# Side-chain substitutions in a minibinder for 8-oxo-dGTP diphosphatase

The target was an 8-oxo-dGTP diphosphatase from Pseudomonadota, a type of enzyme that hydrolyzes oxidized dGTP. Its site comprised several strands, neighboring loops, the end of a helix and the C-terminal segment.

Target sequence: MSKSKQSPVHVAVGVILDLDRRVLVSKRHIDSHQGGYWEFPGGKVEVGETVERALSREIKEELGLEILTAFPLQKITHEYHDKSVLLDVYLVASFTGEAMGLEGQAIKWQPLDSLAKSDFPAANAEIIKTLQLPEELTIMSDVSTLDK

Starting 94-residue minibinder: MISISIKFSSNENSKEILKDYLKIANKMMDEIISLHKKSKAKGDSDSSEELNSKANKIIKKYFKELDVDSEEDRELFIKLIMAVQKVIEVLFSQ

A model of the two together, with the target as the first chain:
Amino acid sequence: MSKSKQSPVHVAVGVILDLDRRVLVSKRHIDSHQGGYWEFPGGKVEVGETVERALSREIKEELGLEILTAFPLQKITHEYHDKSVLLDVYLVASFTGEAMGLEGQAIKWQPLDSLAKSDFPAANAEIIKTLQLPEELTIMSDVSTLDK
Amino acid sequence: MISISIKFSSNENSKEILKDYLKIANKMMDEIISLHKKSKAKGDSDSSEELNSKANKIIKKYFKELDVDSEEDRELFIKLIMAVQKVIEVLFSQ
């Protein structure tokens, strides 16, 4: 009864895309919850902290990147064993720096068309589905603006 | 040439959503192109970082109009942002 009245653990999650349709993922520490899986970088939102600040702090600590622009993308609630987690997912539209696994974790730029749900925790399945982009979007504008 | 188009699945809802996204996407692109033209016209332009920042502020301005609530909207939003970031890189990189 008291368990259902507790707030979920609030987690900021970053979907960091490069210009080549790759997403930055890191390997969960073996000692953590669901260790050994891949994950999208991020971490717990601390007391008195906004989700945006938590995201920026965690991404800088874990990867050495400075987020310049991020947009809310989706919120996912997932039930684990005896806790509930709210994944507050942001699309990181721009950043500076070179990604490095600063906490000793493996990282990679994963092509979007090779993402496999089986490599990620079940809570991330909705994020993986969102990143499977079956339709192409091509930007078109007046050519004379760019060539002349 | 810079243009925005989407290849359809056979889903009827995709046509209506695409129409709204293309309208907003074209307005967004017009503002980014205007930023580029103003930068060229002045001859003493902002840095690449400053122009990227201004371009991303334009994207943020239009974010509310995209109403990113449904699964289909999220997919289109990601595609739009990826395409626009490529345009920003082409226009404002050194």
């Amino acid at each position: 009864m008291s368990k259902s009245k507790q707030s979920p653990v609030h987690v900021a999650v970053g979907v960091i895309l490069d210009l080549d349709r790759r997403v930055l993922v890191s390997k969960r520490h073996i000692d953590s919850h669901q260790g050994g899986y891949w994950e999208f970088p991020g971490g717990k939102v601390e007391v008195g902290e906004t989700v945006e600040r938590a995201l920026s702090r965690e991404i800088k600590e874990e990867l050495g990147l400075e987020i310049l622009t991020a947009f809310p993308l989706q919120k996912i609630t997932h039930e684990y064993h005896d806790k509930s987690v709210l994944l507050d997912v942001y699309l990181v539209a721009s950043f500076t720096g070179e990604a490095m696994g600063l906490e000793g974790q493996a990282i990679k730029w994963q092509p979007l068309d090779s993402l496999a749900k089986s490599d990620f925790p079940a809570a991330n399945a909705e994020i993986i589905k969102t990143l499977q982009l079956p339709e192409e979007l091509t930007i078109m504008s007046d050519v004379s603006t760019l060539d002349k | 040439m810079i243009s925005i188009s989407i290849k359809f699945s056979s889903n009827e809802n995709s046509k209506e959503i695409l129409k709204d996204y293309l309208k907003i996407a074209n307005k967004m692109m017009d503002e980014i192109i205007s930023l580029h033209k103003k930068s060229k016209a002045k001859g003493d332009s902002d840095s690449s970082e400053e122009l990227n920042s201004k371009a991303n502020k334009i994207i943020k301005k239009y974010f509310k109009e995209l109403d990113v609530d449904s699964e289909e909207d999220r997919e289109l939003f990601i595609k739009l942002i990826m395409a626009v970031q490529k345009v920003i890189e082409v226009l404002f990189s050194q």

Nothing was measured experimentally; all structures and binding effects were computational predictions. Each mutant was built from and compared with the best design so far, and its substitutions were carried forward only if it was favored. Substitutions always refer to the binder.

## 1. Lys7Asn, Val87Met and Glu89Leu

This mutant had a much weaker modelled interaction. Binder Lys7 had grazed target Glu136, while Val87 and Glu89 had rested against target Ile139 and Leu19. The mutant could not be placed reliably, leaving its new contacts unknown.

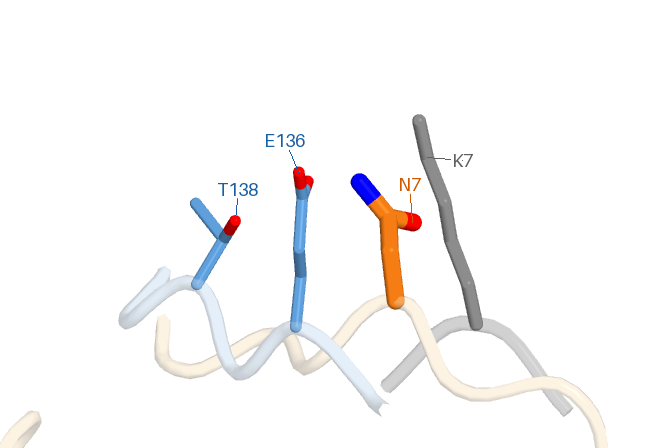
Lys7Asn near target Glu136 and Thr138, overlaid on the earlier pose, with the old side chain gray, the new one orange and target residues blue. Here and below, any dashes link polar atoms that lie close in one sampled model; some don't hold up in repeat predictions, and the text doesn't count them.

## 2. Ile59Trp, Glu71Trp and Lys86Glu

The calculation strongly disfavored this combination. Binder Ile59 had contacted target Phe71, Glu71 had formed a salt bridge with target Lys129, and Lys86 had touched target Leu19. No dependable pose emerged, although the bulky tryptophans may have been difficult to accommodate.

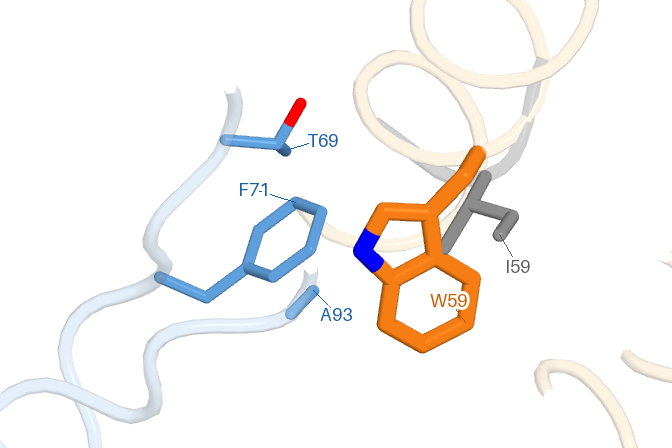
Ile59Trp near target Thr69, Phe71 and Ala93, overlaid on the earlier pose.

## 3. Ser5Gln and Ile6Val

These substitutions weakened the modelled interaction. Binder Ser5 had made a backbone hydrogen bond with target Thr138, and Ile6 had brushed target Glu136. Backbone pairing requires no particular side chain, so these contacts did not explain the result.

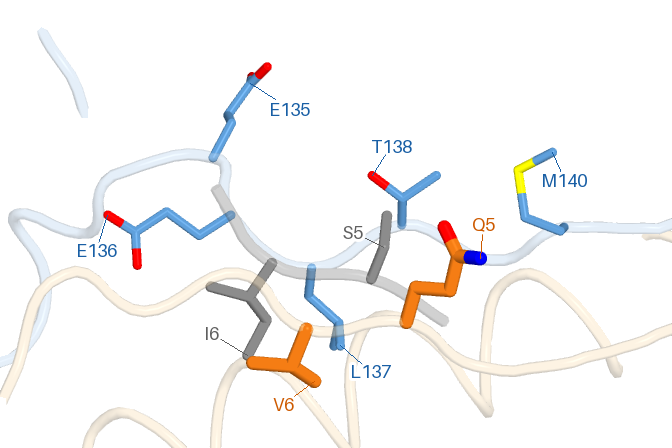
Ser5Gln and Ile6Val beside target Glu135 to Thr138 and Met140.

## 4. Glu71Asp and Leu80Ile

The modelled interaction became much weaker, and the binder's position was uncertain. Aspartate preserved the charge that had paired with target Lys129 but shortened its reach. Binder Leu80 had lacked a stable target contact, so isoleucine might instead have affected the binder's own packing.

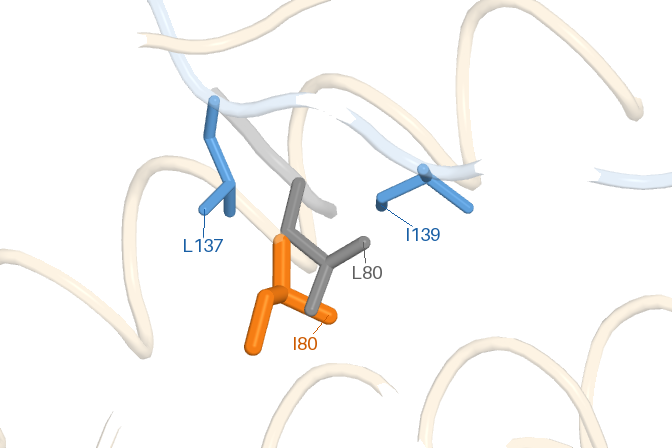
Leu80Ile near target Leu137 and Ile139.

## 5. Arg74Gly and Phe77Gln

This pair was heavily disfavored by the calculation. Binder Arg74 had lain against target Leu73, Gln74 and Thr130, and Phe77 against target Phe71 and Leu91. The new arrangement was unresolved, but removing one side chain and making the other polar plausibly sacrificed substantial packing.

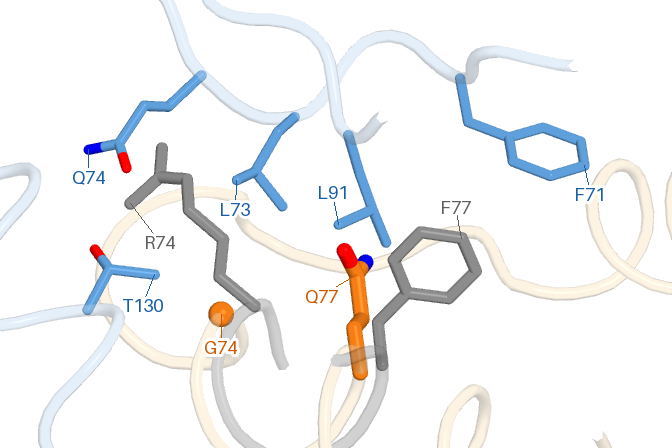
Arg74Gly and Phe77Gln near target Phe71, Leu73, Gln74, Leu91 and Thr130, overlaid on the earlier pose.

## 6. Lys60Arg, Glu71Gln and Ala83Met

A much weaker modelled interaction followed, without a reliable pose. Binder Lys60 had contacted target Phe71, and glutamine removed the charge facing target Lys129. Binder Ala83 had sat against target Ile139, where methionine may have been too large.

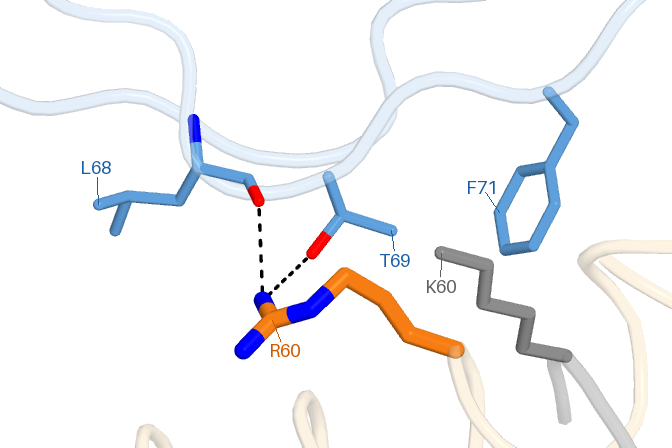
Lys60Arg near target Leu68, Thr69 and Phe71.

## 7. Ser3Tyr, Arg74Ile and Glu75Asn

The calculation strongly disfavored this mutant. Binder Ser3 had paired with the backbone of target Met140, while Arg74 and Glu75 had reached target Thr130 and Leu133, respectively. The shorter helix side chains might have fallen short, but no trustworthy pose confirmed this.

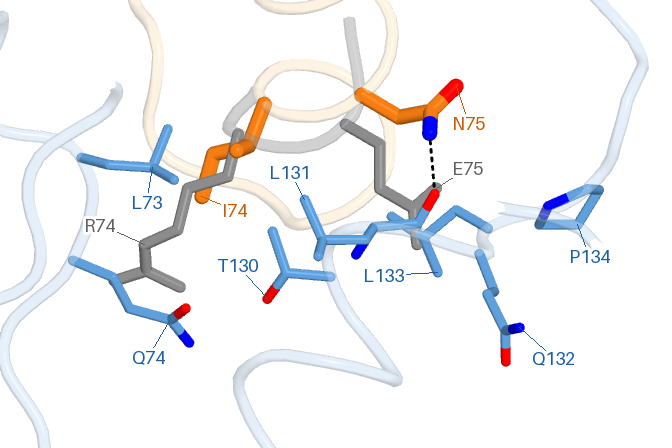
Glu75Asn and Arg74Ile near target Leu73, Gln74 and Thr130 to Pro134.

## 8. Ile4Tyr, Val84Asn and Glu89Met

Together these made the modelled interaction far weaker, leaving the placement uncertain. Binder Ile4 and Glu89 had touched target Leu137 and Leu19. Val84 had made no persistent target contact, though asparagine, a poor helix former, could have unsettled its helix.

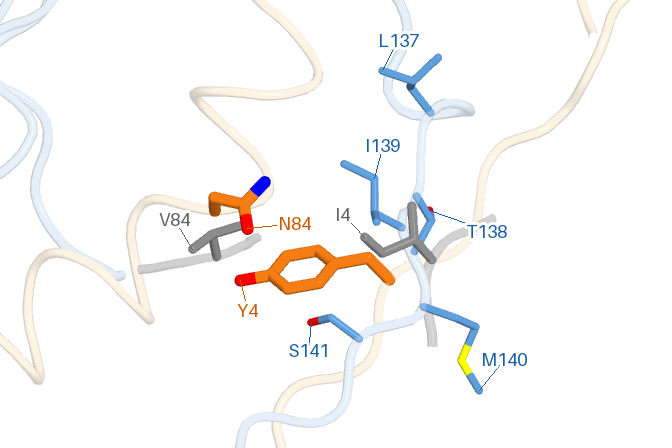
Ile4Tyr and Val84Asn near target Leu137 to Ser141.

## 9. Leu80Met, Ile81Val and Leu91Gln

The modelled interaction weakened sharply. Binder Ile81 had contacted target Leu91, binder Leu91 had contacted target Leu146, and binder Leu80 had lacked a lasting partner. Reduced hydrophobic contact was a possible cause, but the mutant's pose was too uncertain to tell.

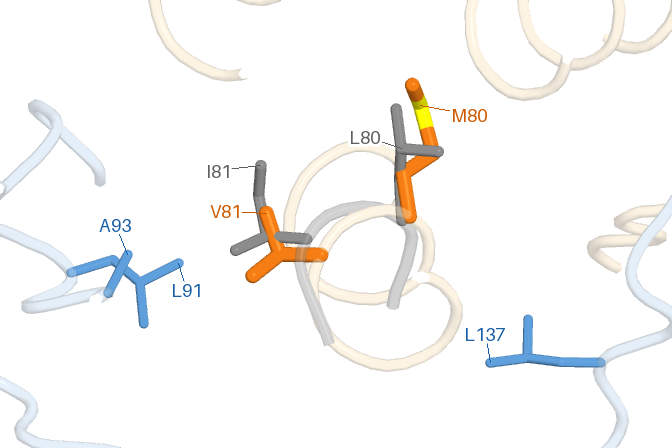
Ile81Val and Leu80Met near target Leu91, Ala93 and Leu137.

## 10. Lys60Arg, Phe63Ala and Leu91Glu

This combination was strongly disfavored by the calculation and could not be positioned reliably. Binder Lys60 and Phe63 had both met target Phe71, with Phe63 also covering target Pro72. Losing that ring, or placing a charge beside target Leu146, may have been costly.

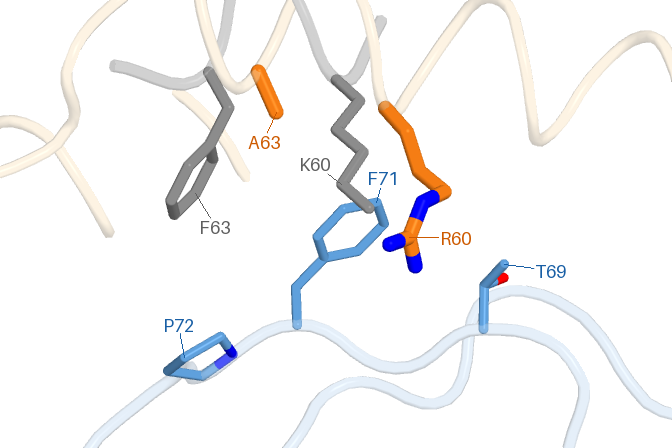
Lys60Arg and Phe63Ala near target Thr69, Phe71 and Pro72.

## 11. Met1Val, Ser9Leu and Leu76Ile

The calculation disfavored this mutant. Binder Met1 had only skimmed target Met140, Ser141 and Val143, Leu76 had grazed target Leu137, and Ser9 had no consistent partner. These marginal contacts offered no explanation.

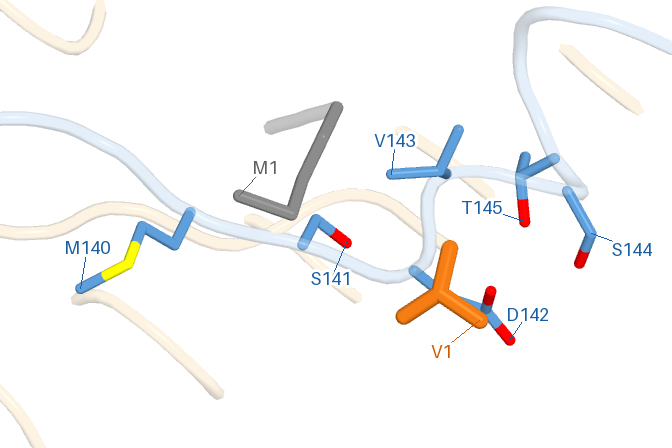
Met1Val near target Met140 to Thr145, overlaid on the earlier pose.

## 12. Glu71Gln and Phe77Gly

The modelled interaction was much weaker, and the new contacts were undetermined. Glutamine could not retain the salt bridge to target Lys129. Glycine removed the ring lying against target Phe71 and Leu91 and may also have loosened the binder's helix.

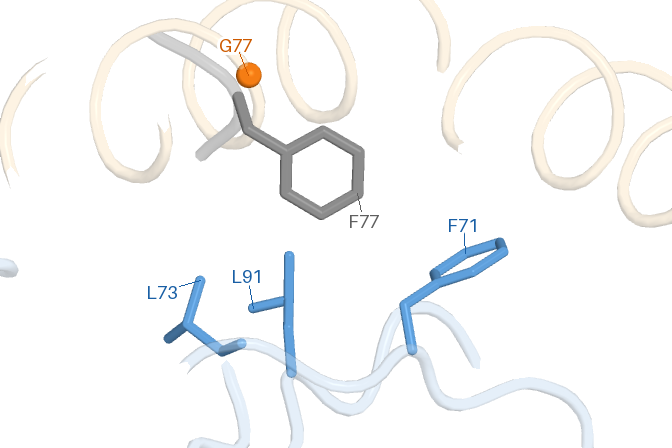
Phe77Gly near target Phe71, Leu73 and Leu91, overlaid on the earlier pose.

## 13. Ser3Gln, Asn56Asp and Met82Leu

These changes were heavily disfavored by the calculation. Binder Ser3 had paired with target Met140, Asn56 had touched target Thr69, and Met82 had nestled among target Leu17, Arg21 and Leu112. Branched leucine may have fitted less well than flexible methionine, although the pose remained uncertain.

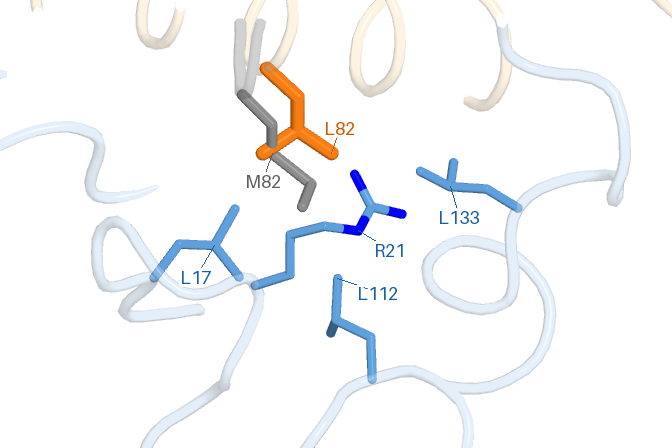
Met82Leu near target Leu17, Arg21, Leu112 and Leu133.

## 14. Ile4Gln and Phe77Tyr

A large weakening of the modelled interaction resulted, with no credible placement. Both substitutions added polar groups at hydrophobic contacts, binder position 4 facing target Leu137 and position 77 facing target Phe71 and Leu91. Either group may have been costly to bury.

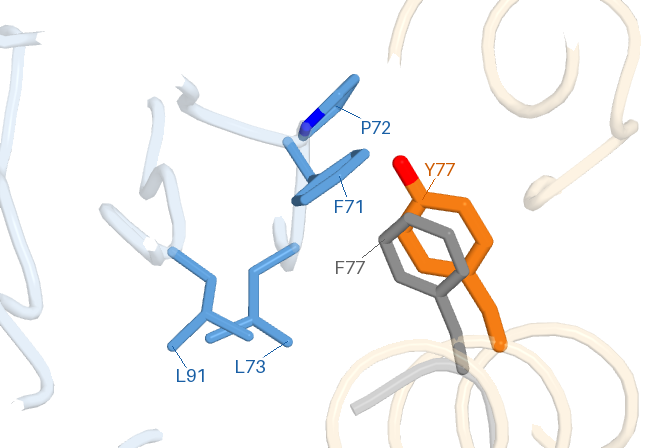
Phe77Tyr near target Phe71, Pro72, Leu73 and Leu91.

## 15. Glu75Tyr and Gln85Met

The modelled interaction grew weaker. Binder Glu75 had touched target Leu133, and Gln85 had hydrogen-bonded to the backbone of target Ala93. Methionine could not donate that bond, a possible explanation that the uncertain pose left unconfirmed.

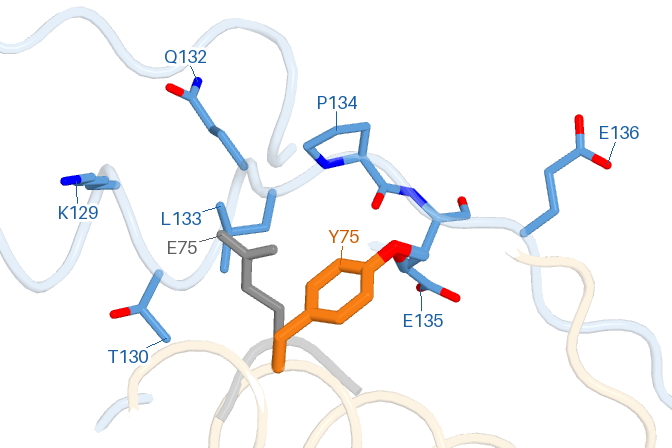
Glu75Tyr near target Lys129, Thr130 and Gln132 to Glu136.

## 16. Glu71Leu and Ile78Val

The modelled interaction became stronger, and both substitutions were kept. Binder Leu71 gave up the salt bridge to target Lys129 without gaining a stable contact, so that bridge appeared dispensable. Val78 retained target Leu73 and Leu133 but lost target Thr130.

Elsewhere, binder Val68 reached target Leu73, Ile6 met target Ser141, and Ser5 paired with the backbone of target Asp142. The gain may therefore have come from a resettled interface.

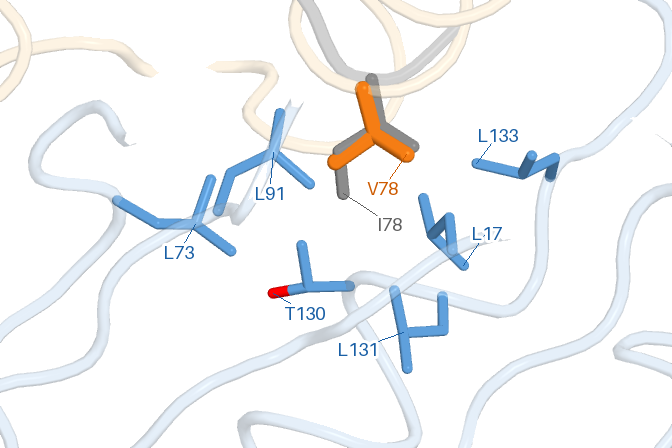
Ile78Val near target Leu17, Leu73, Leu91, Thr130, Leu131 and Leu133.

## 17. Leu22Glu, Glu75Gln and Ile81Val

The calculation favored this mutant, which became the best design so far. Binder Gln75 kept glutamate's contacts with target Thr130 and Pro134, added Leu133, and hydrogen-bonded to the backbone of target Lys129 and Gln132. Its amide could donate bonds to carbonyls, which a carboxylate cannot, and this plausibly helped.

Binder Val81 preserved contact with target Leu91 and Ala93, so Ile81Val, also present in mutant 9, was tolerated here. Binder position 22 lost target Leu137, and Ile6 lost target Ser141. Meanwhile, binder Arg74 gained a hydrogen bond to target Thr130, and Lys79 reached target Ile139.

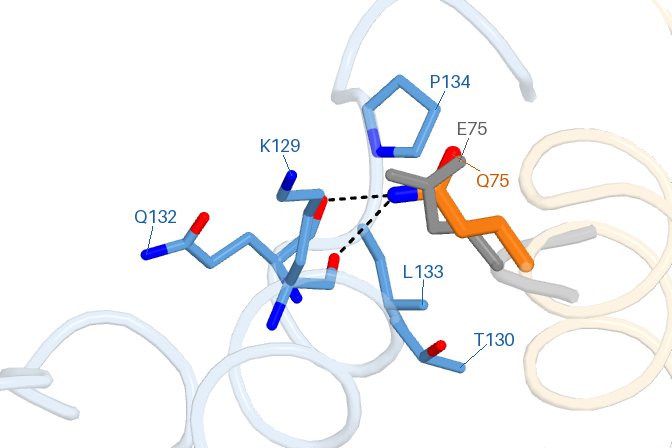
Glu75Gln near target Lys129, Thr130, Gln132, Leu133 and Pro134.

## 18. Phe8Asn, Ile33Glu and Asn56Glu

These substitutions strengthened the modelled interaction and were retained. Binder position 56 exchanged target Thr69 for contact with Leu68 and a hydrogen bond to Ser94, perhaps because glutamate reached farther than asparagine or the aspartate of mutant 13. Neither residue at position 33 engaged the target steadily.

Binder position 8 moved from target Ile139 to Leu137 as the strand pairing shifted. Binder Ser3 now paired with target Asp142 instead of Ser144, Ser5 paired with target Met140, and Met1 lost its backbone bond to target Leu146.

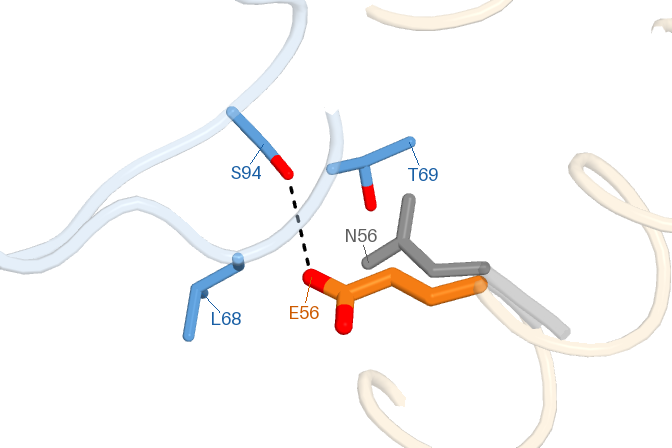
Asn56Glu near target Leu68, Thr69 and Ser94.

## The best design and the target's preferences

Mutant 18 was the best overall, with a confidently predicted interface and a much stronger modelled interaction than the starting design. It carried Phe8Asn, Leu22Glu, Ile33Glu, Asn56Glu, Glu71Leu, Glu75Gln, Ile78Val and Ile81Val, none of which was tested alone.

Final sequence: MISISIKNSSNENSKEILKDYEKIANKMMDEIESLHKKSKAKGDSDSSEELNSKAEKIIKKYFKELDVDSLEDRQLFVKLVMAVQKVIEVLFSQ

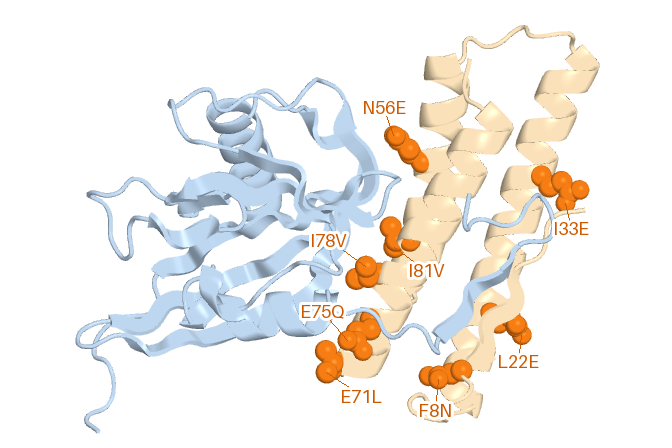
The final complex, with the target pale blue, the binder pale orange and side chains differing from the start shown as orange spheres.

The predictions favored a binder strand whose positions 3, 5, 7 and 9 paired with the backbone of target Asp142, Met140, Thr138 and Glu136. They also favored extensive hydrophobic packing. Binder Ile59, Phe63 and Phe77 surrounded target Phe71, while the small Val78 met target Leu73 and Leu133, and Val81 met target Leu91 and Ala93. Flexible Met82 lay against target Leu17, compact Ala83 against target Ile139, and Leu71 ultimately against target Lys129 and Thr130.

Long polar side chains suited the margins in the models: binder Glu56 for target Ser94, Arg74 for target Thr130, and Gln75 for the backbone of target Lys129 and Gln132. With the caveat that every substitution had companions, the predictions argued against replacing binder Phe77 or Arg74, removing the Phe63 ring, enlarging Ala83, or making positions 4 and 91 more polar.